# Substitutions in a minibinder against RlpA

The target is the bacterial probable endolytic peptidoglycan transglycosylase RlpA.

Target sequence: MKKHKKIALTTFFALLLGIIPYSKAHKYAYATRPAPREAKMGVASWYSKESPGIKRTTANNEIFDDTSLTCAMWGVPFHQKLRITNLQNGRSIVVRVNDRGPHKRLVRKGRVVDLTKRAFASLGATKKGLIPVKVEFL

Starting binder: QKFTEEDRKLLEDIASKLTSEEQKKAAQDMISKLSAEDGGISLSEYLRNPNAAAAPMMIRAFEIDPRFIKMLNRLSQ

The two are predicted to dock like this:
Amino acid sequence: MKKHKKIALTTFFALLLGIIPYSKAHKYAYATRPAPREAKMGVASWYSKESPGIKRTTANNEIFDDTSLTCAMWGVPFHQKLRITNLQNGRSIVVRVNDRGPHKRLVRKGRVVDLTKRAFASLGATKKGLIPVKVEFL
Amino acid sequence: QKFTEEDRKLLEDIASKLTSEEQKKAAQDMISKLSAEDGGISLSEYLRNPNAAAAPMMIRAFEIDPRFIKMLNRLSQ
Repeated sequence: MKKHKKIALTTFFALLLGIIPYSKAHKYAYATRPAPREAKMGVASWYSKESPGIKRTTANNEIFDDTSLTCAMWGVPFHQKLRITNLQNGRSIVVRVNDRGPHKRLVRKGRVVDLTKRAFASLGATKKGLIPVKVEFL
Repeated sequence: QKFTEEDRKLLEDIASKLTSEEQKKAAQDMISKLSAEDGGISLSEYLRNPNAAAAPMMIRAFEIDPRFIKMLNRLSQ
């Protein structure tokens, strides 16, 4: 049950039982879904964990797999699904967040997300190390 | 959220700092299409068929001025 509908149903049951405040937590959970976050624009690249001395696990303790459709992004809960759109060609894919975002220096230059090699290539960006993207929260 | 005169000034300033003529033309094309007085197209509509140099222009613009990414995020809503 992922969709909304918190308002009328909660009030209806509370009226029938004569008690509204105590039941709100349960019914608000069904109705108080987070609003979609605003889309974010920025630069995407790909990354690897194959260099010597680099930890091969992602920030949520998965083994890094550059063939998976996953990504690294700051300020986003692990397992959040994102639609990433390449702004030059309109191609998009769905990825799952499983890692911390790009190095702070790159974030200051507009980097918003790092993708696995497979995810980055699927956006049609194999020759360039950077593409402009839109990030949508699913 | 609409393309504003402040947005035009920002994008013109960025264009003046681009070194590629193709990227300068892409920036001017974006200005022209987003700023038409009575019916500029949305950013979403522009991005359906952007200038061929739009991607490298935008990447460079993100580096030139951090206000550019804020402008695009605002216009994308």

All structures and binding effects described here are computed predictions, not laboratory measurements.

## 1. F62→Y

Q: Binder F62, in helix 4, rests against target G42 and V43. What does F62→Y do?

A: Computed binding goes down sharply from the start, with no reliable pose. The added hydroxyl may be costly to bury here.

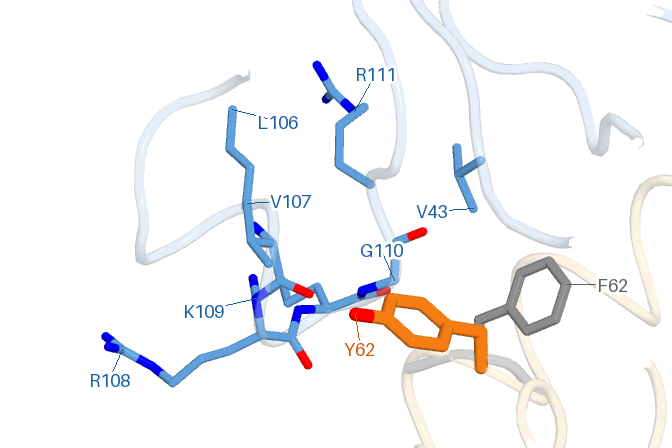
F62→Y, with the old side chain gray, the new one orange and target residues, including V43 and K109, blue. Only one of the repeated predictions is pictured each time, with dashes for its possible hydrogen bonds; some don't hold up in repeat predictions, and the text doesn't count them.

## 2. M58→Q and L72→T

Q: Binder M58 contacts target P132, and binder L72 contacts target M41. What follows from M58→Q with L72→T?

A: The variant scores far below the start and cannot be placed confidently. Polar side chains probably suit these nonpolar partners poorly, though either substitution could be responsible.

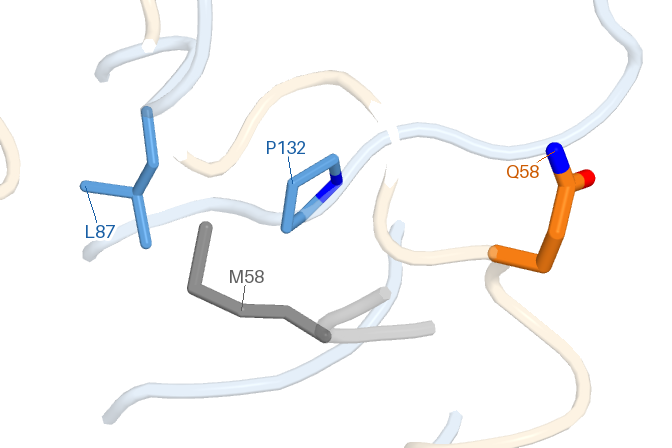
M58→Q beside target L87 and P132.

## 3. L72→P

Q: How does L72→P fare, where helix 5 meets target M41?

A: It scores far below the start, and its pose is uncertain. Proline lacks a backbone NH and likely disrupts the helix.

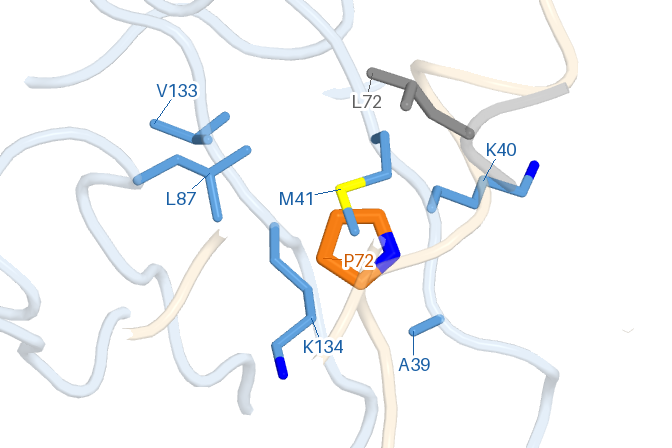
L72→P near target M41 and L87.

## 4. I59→L and F62→L

Q: Binder I59 lies against target L130, I131 and P132, while binder F62 covers target G42 and V43. What if both become leucine?

A: Computed binding goes down steeply, leaving no dependable pose. Both positions stay hydrophobic, so shape probably matters for at least one.

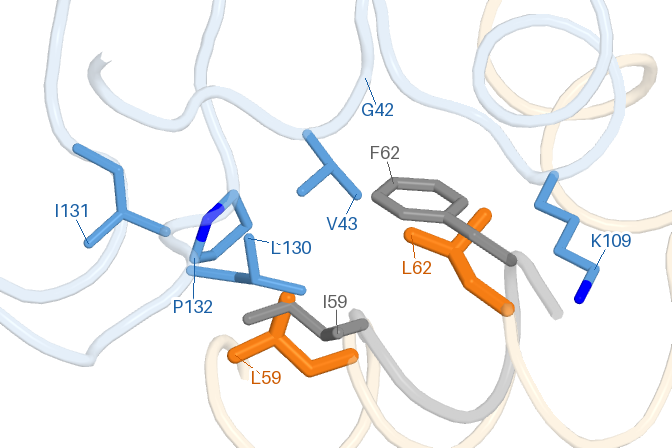
I59→L and F62→L near target V43, L130 and P132.

## 5. P50→I and I69→R

Q: Binder loop residue P50 grazes target L87 and Q88, and I69 in helix 5 contacts target M41 and G110. What comes of P50→I with I69→R?

A: Computed binding goes up greatly, and this becomes the working design. I50 settles against target Q88, while R69 retains the contact with target M41. Binder F62 and E63 also gain contacts with target M41 and K109, respectively. Broader packing may explain the gain, which belongs to the pair.

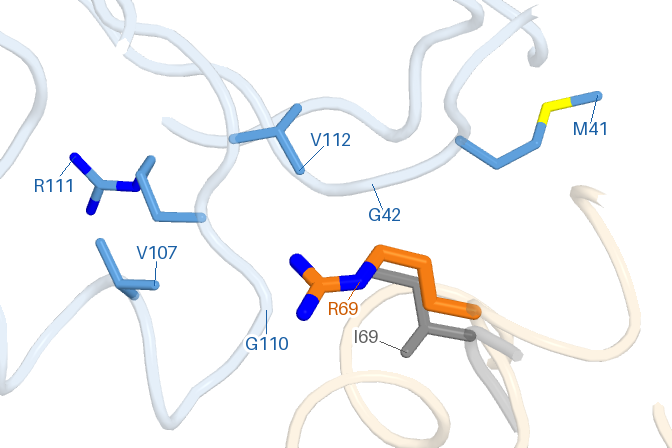
I69→R near target M41, G110 and V112.

## 6. I50→T and F62→W

Q: Binder I50 touches target Q88, and binder F62 spans target M41, G42 and V43. How do I50→T and F62→W compare?

A: They score far below the working design, without a trustworthy pose. Tryptophan may be too bulky, or threonine may weaken the loop's packing.

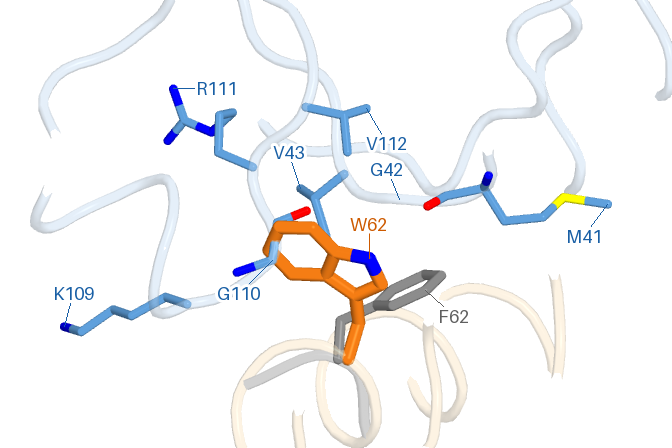
F62→W near target M41, G42 and V43.

## 7. Q77→N

Q: The binder's terminal Q77 lies against target E38 and hydrogen-bonds to it. What does Q77→N change?

A: Computed binding goes down. N77 only brushes target E38 and A39, plausibly because its amide has one carbon less reach.

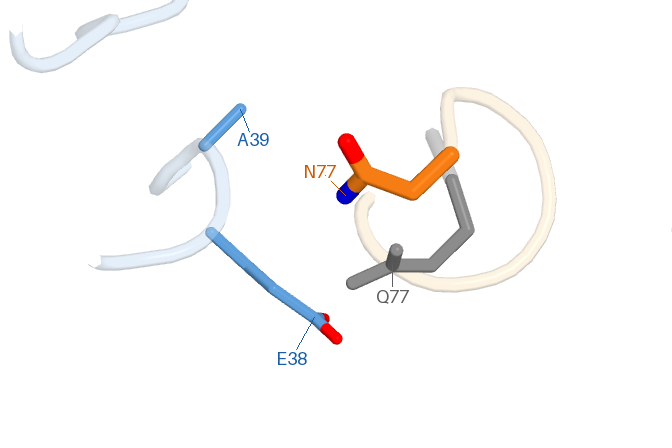
Q77→N beside target E38 and A39.

## 8. N51→F

Q: Binder loop residue N51 makes a backbone hydrogen bond to target Q88. What happens with N51→F?

A: The variant scores far below the working design. F51 covers target L87 through G90, but binder I50 loses its packing with target Q88, and binder A55 its hydrogen bond there. The ring seems to displace more useful interactions.

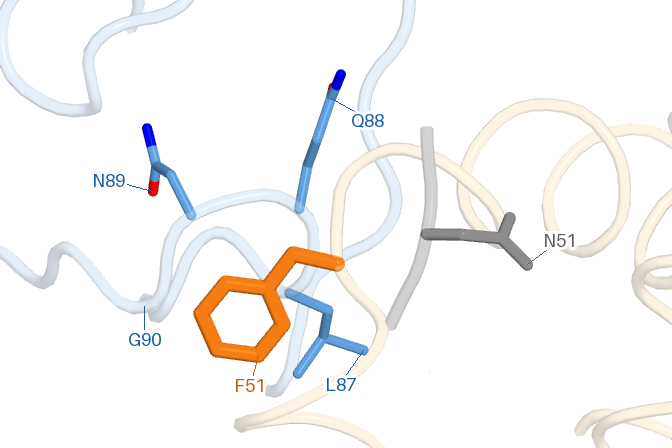
N51→F beside target L87, Q88, N89 and G90.

## 9. A54→G and F62→Y

Q: In helix 4, A54 skims target Q88 and F62 meets target M41, G42 and V43. What about A54→G with F62→Y?

A: Computed binding goes far down, and no clear pose emerges. This echoes tyrosine alone in variant 1, though glycine may contribute.

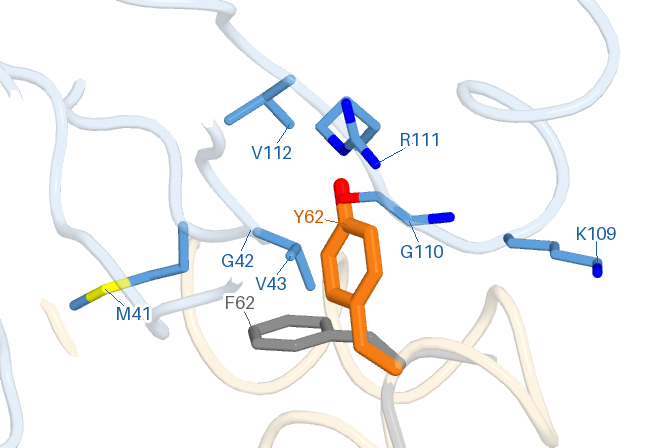
F62→Y near target M41, G42 and V43.

## 10. L43→I and A52→V

Q: Binder L43, in helix 3, lightly touches target M41, as binder loop residue A52 does target Q88. Do L43→I and A52→V matter?

A: Together they score below the working design. Binder I43 has no consistent contact and V52 stays marginal. Binder A55 loses its hydrogen bond to target Q88, and binder M58 leaves target P132. Branching near the backbone may nudge helix 4 out of place.

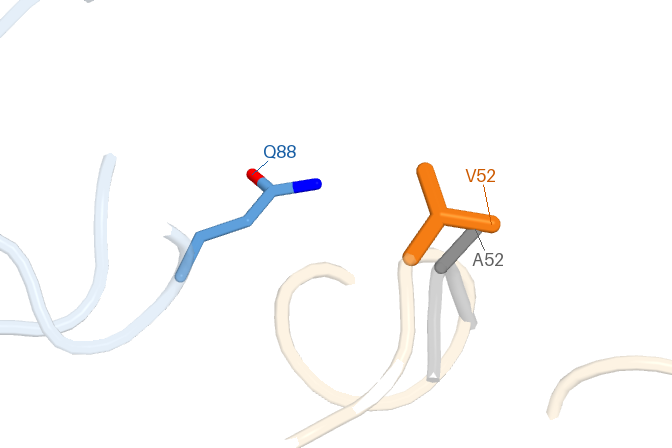
A52→V beside target Q88.

## 11. N73→G and S76→F

Q: In helix 5, N73 hydrogen-bonds to the backbone of target M41, and S76 grazes target A39 and M41. What do N73→G and S76→F yield?

A: Computed binding goes down heavily. F76 reaches target M41, L87 and K134, but G73 makes scant contact. The added packing apparently cannot replace the hydrogen bond, or the ring is itself a burden.

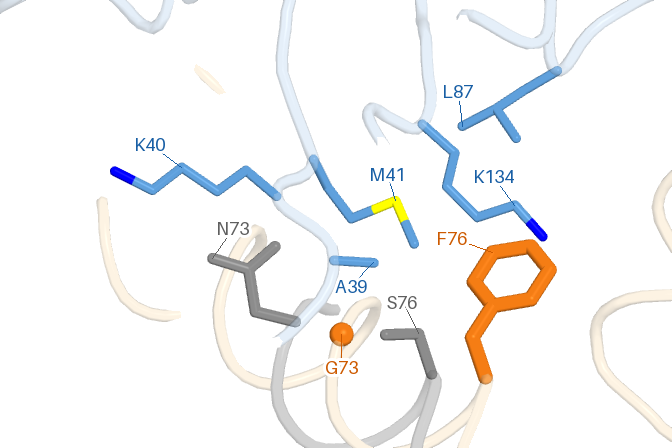
S76→F and N73→G near target M41, L87 and K134.

## 12. A52→G and F62→P

Q: Binder A52 brushes target Q88, while binder F62 sits over target M41, G42 and V43. Where do A52→G and F62→P land?

A: They score far below the working design, with the pose unresolved. Proline probably distorts helix 4, although glycine could also loosen the loop.

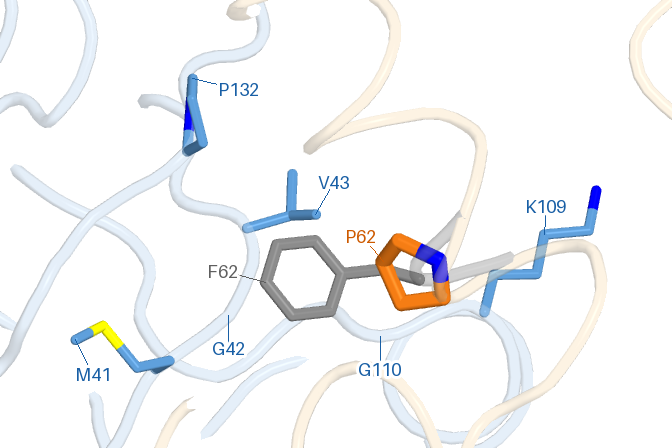
F62→P near target G42, V43 and P132.

## 13. A55→D and L72→Q

Q: Binder A55 nestles against target Q88 and P132, with a backbone hydrogen bond to the former, and binder L72 meets target M41. What results from A55→D with L72→Q?

A: Computed binding goes down markedly, and placement is unreliable. Crowding a charge into alanine's space, or making a greasy contact polar, could explain it.

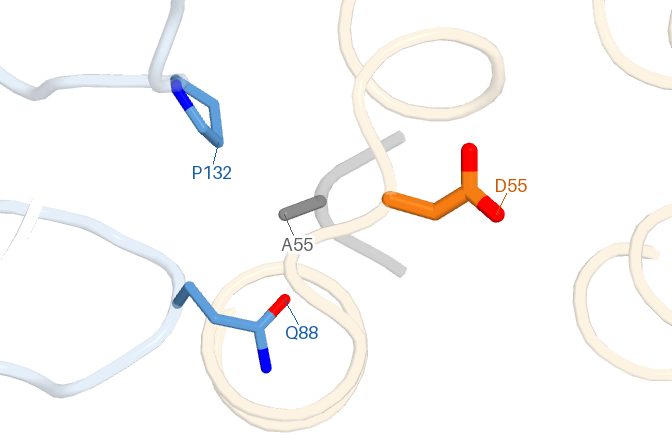
A55→D beside target Q88 and P132.

## 14. N51→S and L72→K

Q: Binder N51 has a backbone hydrogen bond to target Q88, and binder L72 leans on target M41. How does N51→S with L72→K fare?

A: The pair scores far below the working design and lacks a convincing pose. Every variant replacing L72 with something polar has dropped, which casts suspicion on lysine without isolating it.

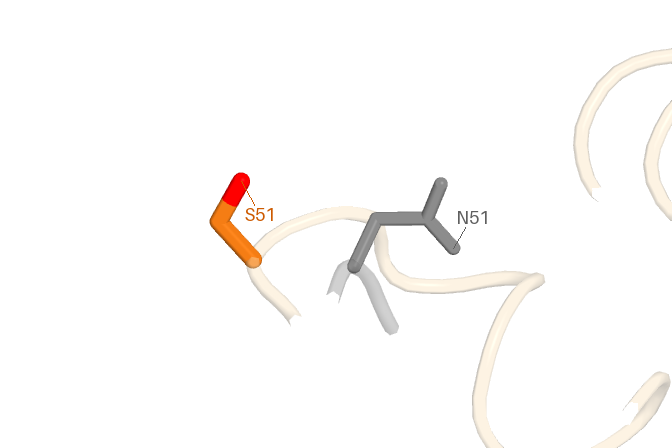
N51→S, with no target residue close enough to draw.

## 15. L47→M and A54→N

Q: L47 in binder helix 3 contacts target L87, and binder A54 just reaches target Q88. What follows L47→M and A54→N?

A: Computed binding goes down by a wide margin. M47 contacts target M41 and L87, binder I50 also reaches the latter, and N54 finds no stable partner. However, binder A55 and M58 leave target P132, and A55 loses its hydrogen bond. These helix 4 losses likely outweigh the gains.

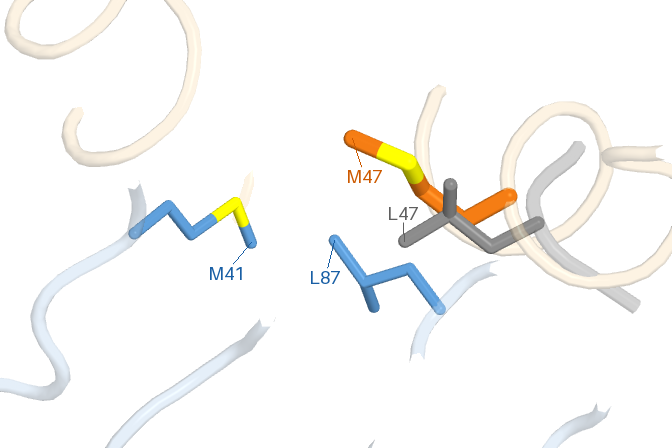
L47→M beside target M41 and L87.

## 16. M58→V and R69→E

Q: Binder M58 rests on target P132, and binder R69 on target M41. What do M58→V and R69→E do?

A: The variant scores far below the working design. E69 forms a salt bridge with target K40, but V58 hardly reaches target P132, and binder A55 loses its hydrogen bond. The charge pair seems a poor trade for these contacts.

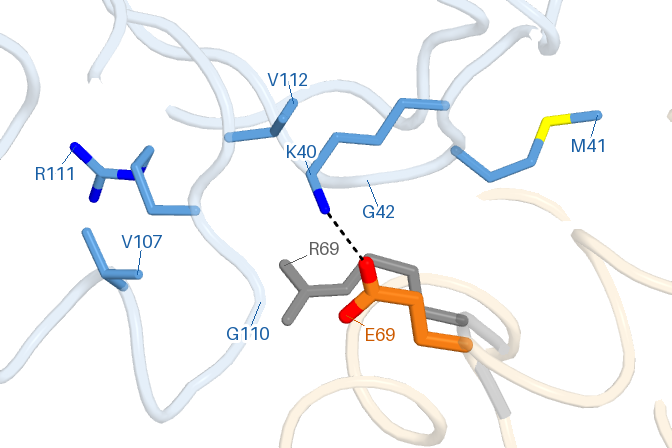
R69→E near target K40 and M41.

## 17. F62→M and Q77→N

Q: Binder F62 covers target M41, G42 and V43, and binder Q77 hydrogen-bonds to target E38. What about F62→M with Q77→N?

A: Computed binding goes up, and both substitutions join the working design. M62 lies on target G42 and V43, while N77 touches target E38 and hydrogen-bonds to the backbone of target A39. Binder R69 and S76 gain target G42 and M41, respectively, while binder I50 and E63 lose target Q88 and K109. Since Q77→N alone scores lower, flexible methionine probably drives the gain, directly or by helping N77 settle.

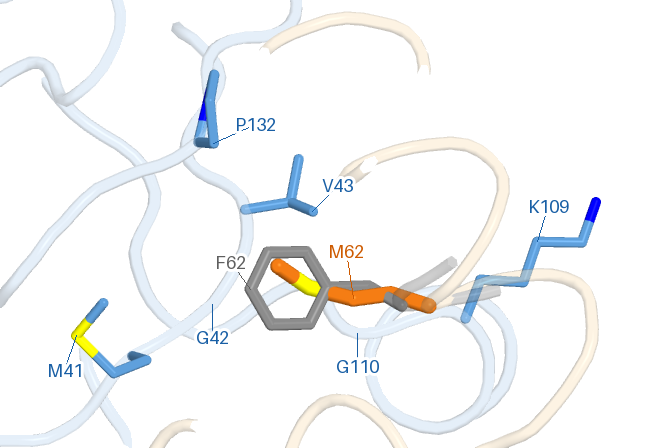
F62→M near target G42 and V43.

## 18. M62→Y and L72→M

Q: Binder M62 contacts target G42 and V43, and binder L72 contacts target M41. What comes of M62→Y with L72→M?

A: This scores far below the working design. Both positions keep their partners, and Y62 adds a hydrogen bond to the backbone of target G42. Yet the pose shifts, and binder R69 loses target M41, G42 and V112. Accommodating tyrosine may be the cause, consistent with variant 1.

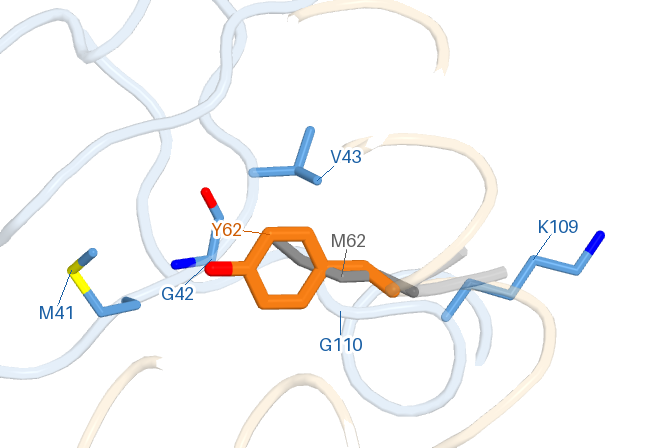
M62→Y near target M41, G42 and V43.

## 19. A55→G

Q: A55 in binder helix 4 touches target P132 and Q88, with a backbone hydrogen bond to the latter. What does A55→G do?

A: It scores above the working design and is kept. G55 gives up the packing but retains the hydrogen bond. Target Q88 also gains packing from binder I50 and a backbone hydrogen bond from binder N51. Removing the methyl may let the loop draw closer.

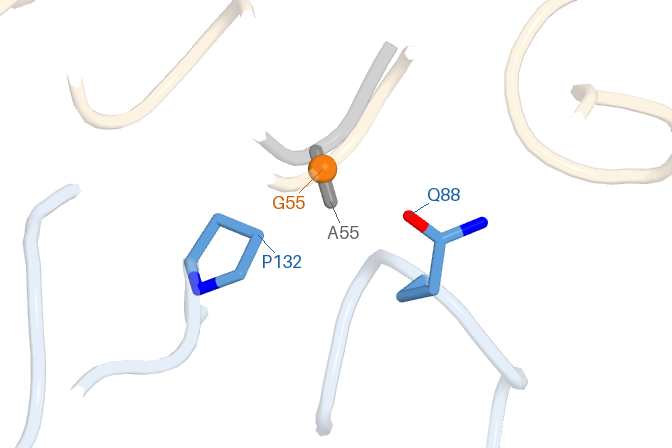
A55→G beside target Q88 and P132.

## What the predictions favor

The best design is variant 19, which carries P50→I, A55→G, F62→M, I69→R and Q77→N. It scores far above the start, with a confidently predicted interface.

Final sequence: QKFTEEDRKLLEDIASKLTSEEQKKAAQDMISKLSAEDGGISLSEYLRNINAAAGPMMIRAMEIDPRFRKMLNRLSN

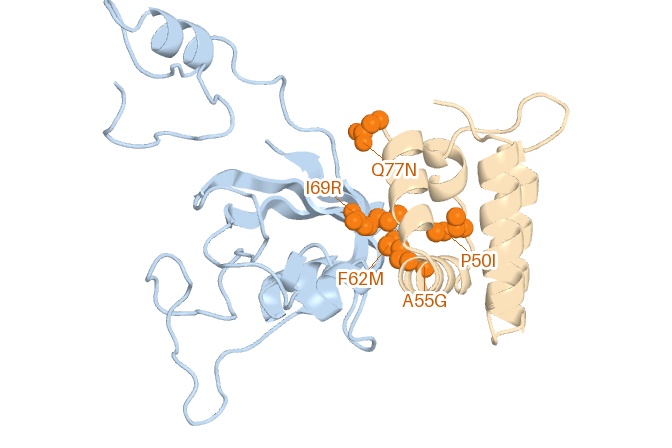
The final complex, with the target pale blue, the binder pale orange and side chains that differ from the start as orange spheres.

The predictions favor well-fitted nonpolar side chains: binder L47 on target L87, M58 and I59 around target P132, M62 on target G42 and V43, and L72 on target M41. Binder R69, introduced together with I50, supplies a long side chain across target M41, G42 and V112.

They also favor hydrogen bonds around that packing. Binder N51 and tiny G55 hold target Q88 through backbone bonds, while binder N73 and, in the presence of M62, N77 offer amides to the target backbone at M41 and A39.

The choices to avoid are tyrosine at binder position 62, phenylalanine at 51 and proline at 72. Paired substitutions also argue, less directly, against tryptophan or proline at 62 and polar residues at 55, 58 or 72. Extra contacts that cost the hydrogen bonds to target Q88 or M41 consistently come with lower computed binding.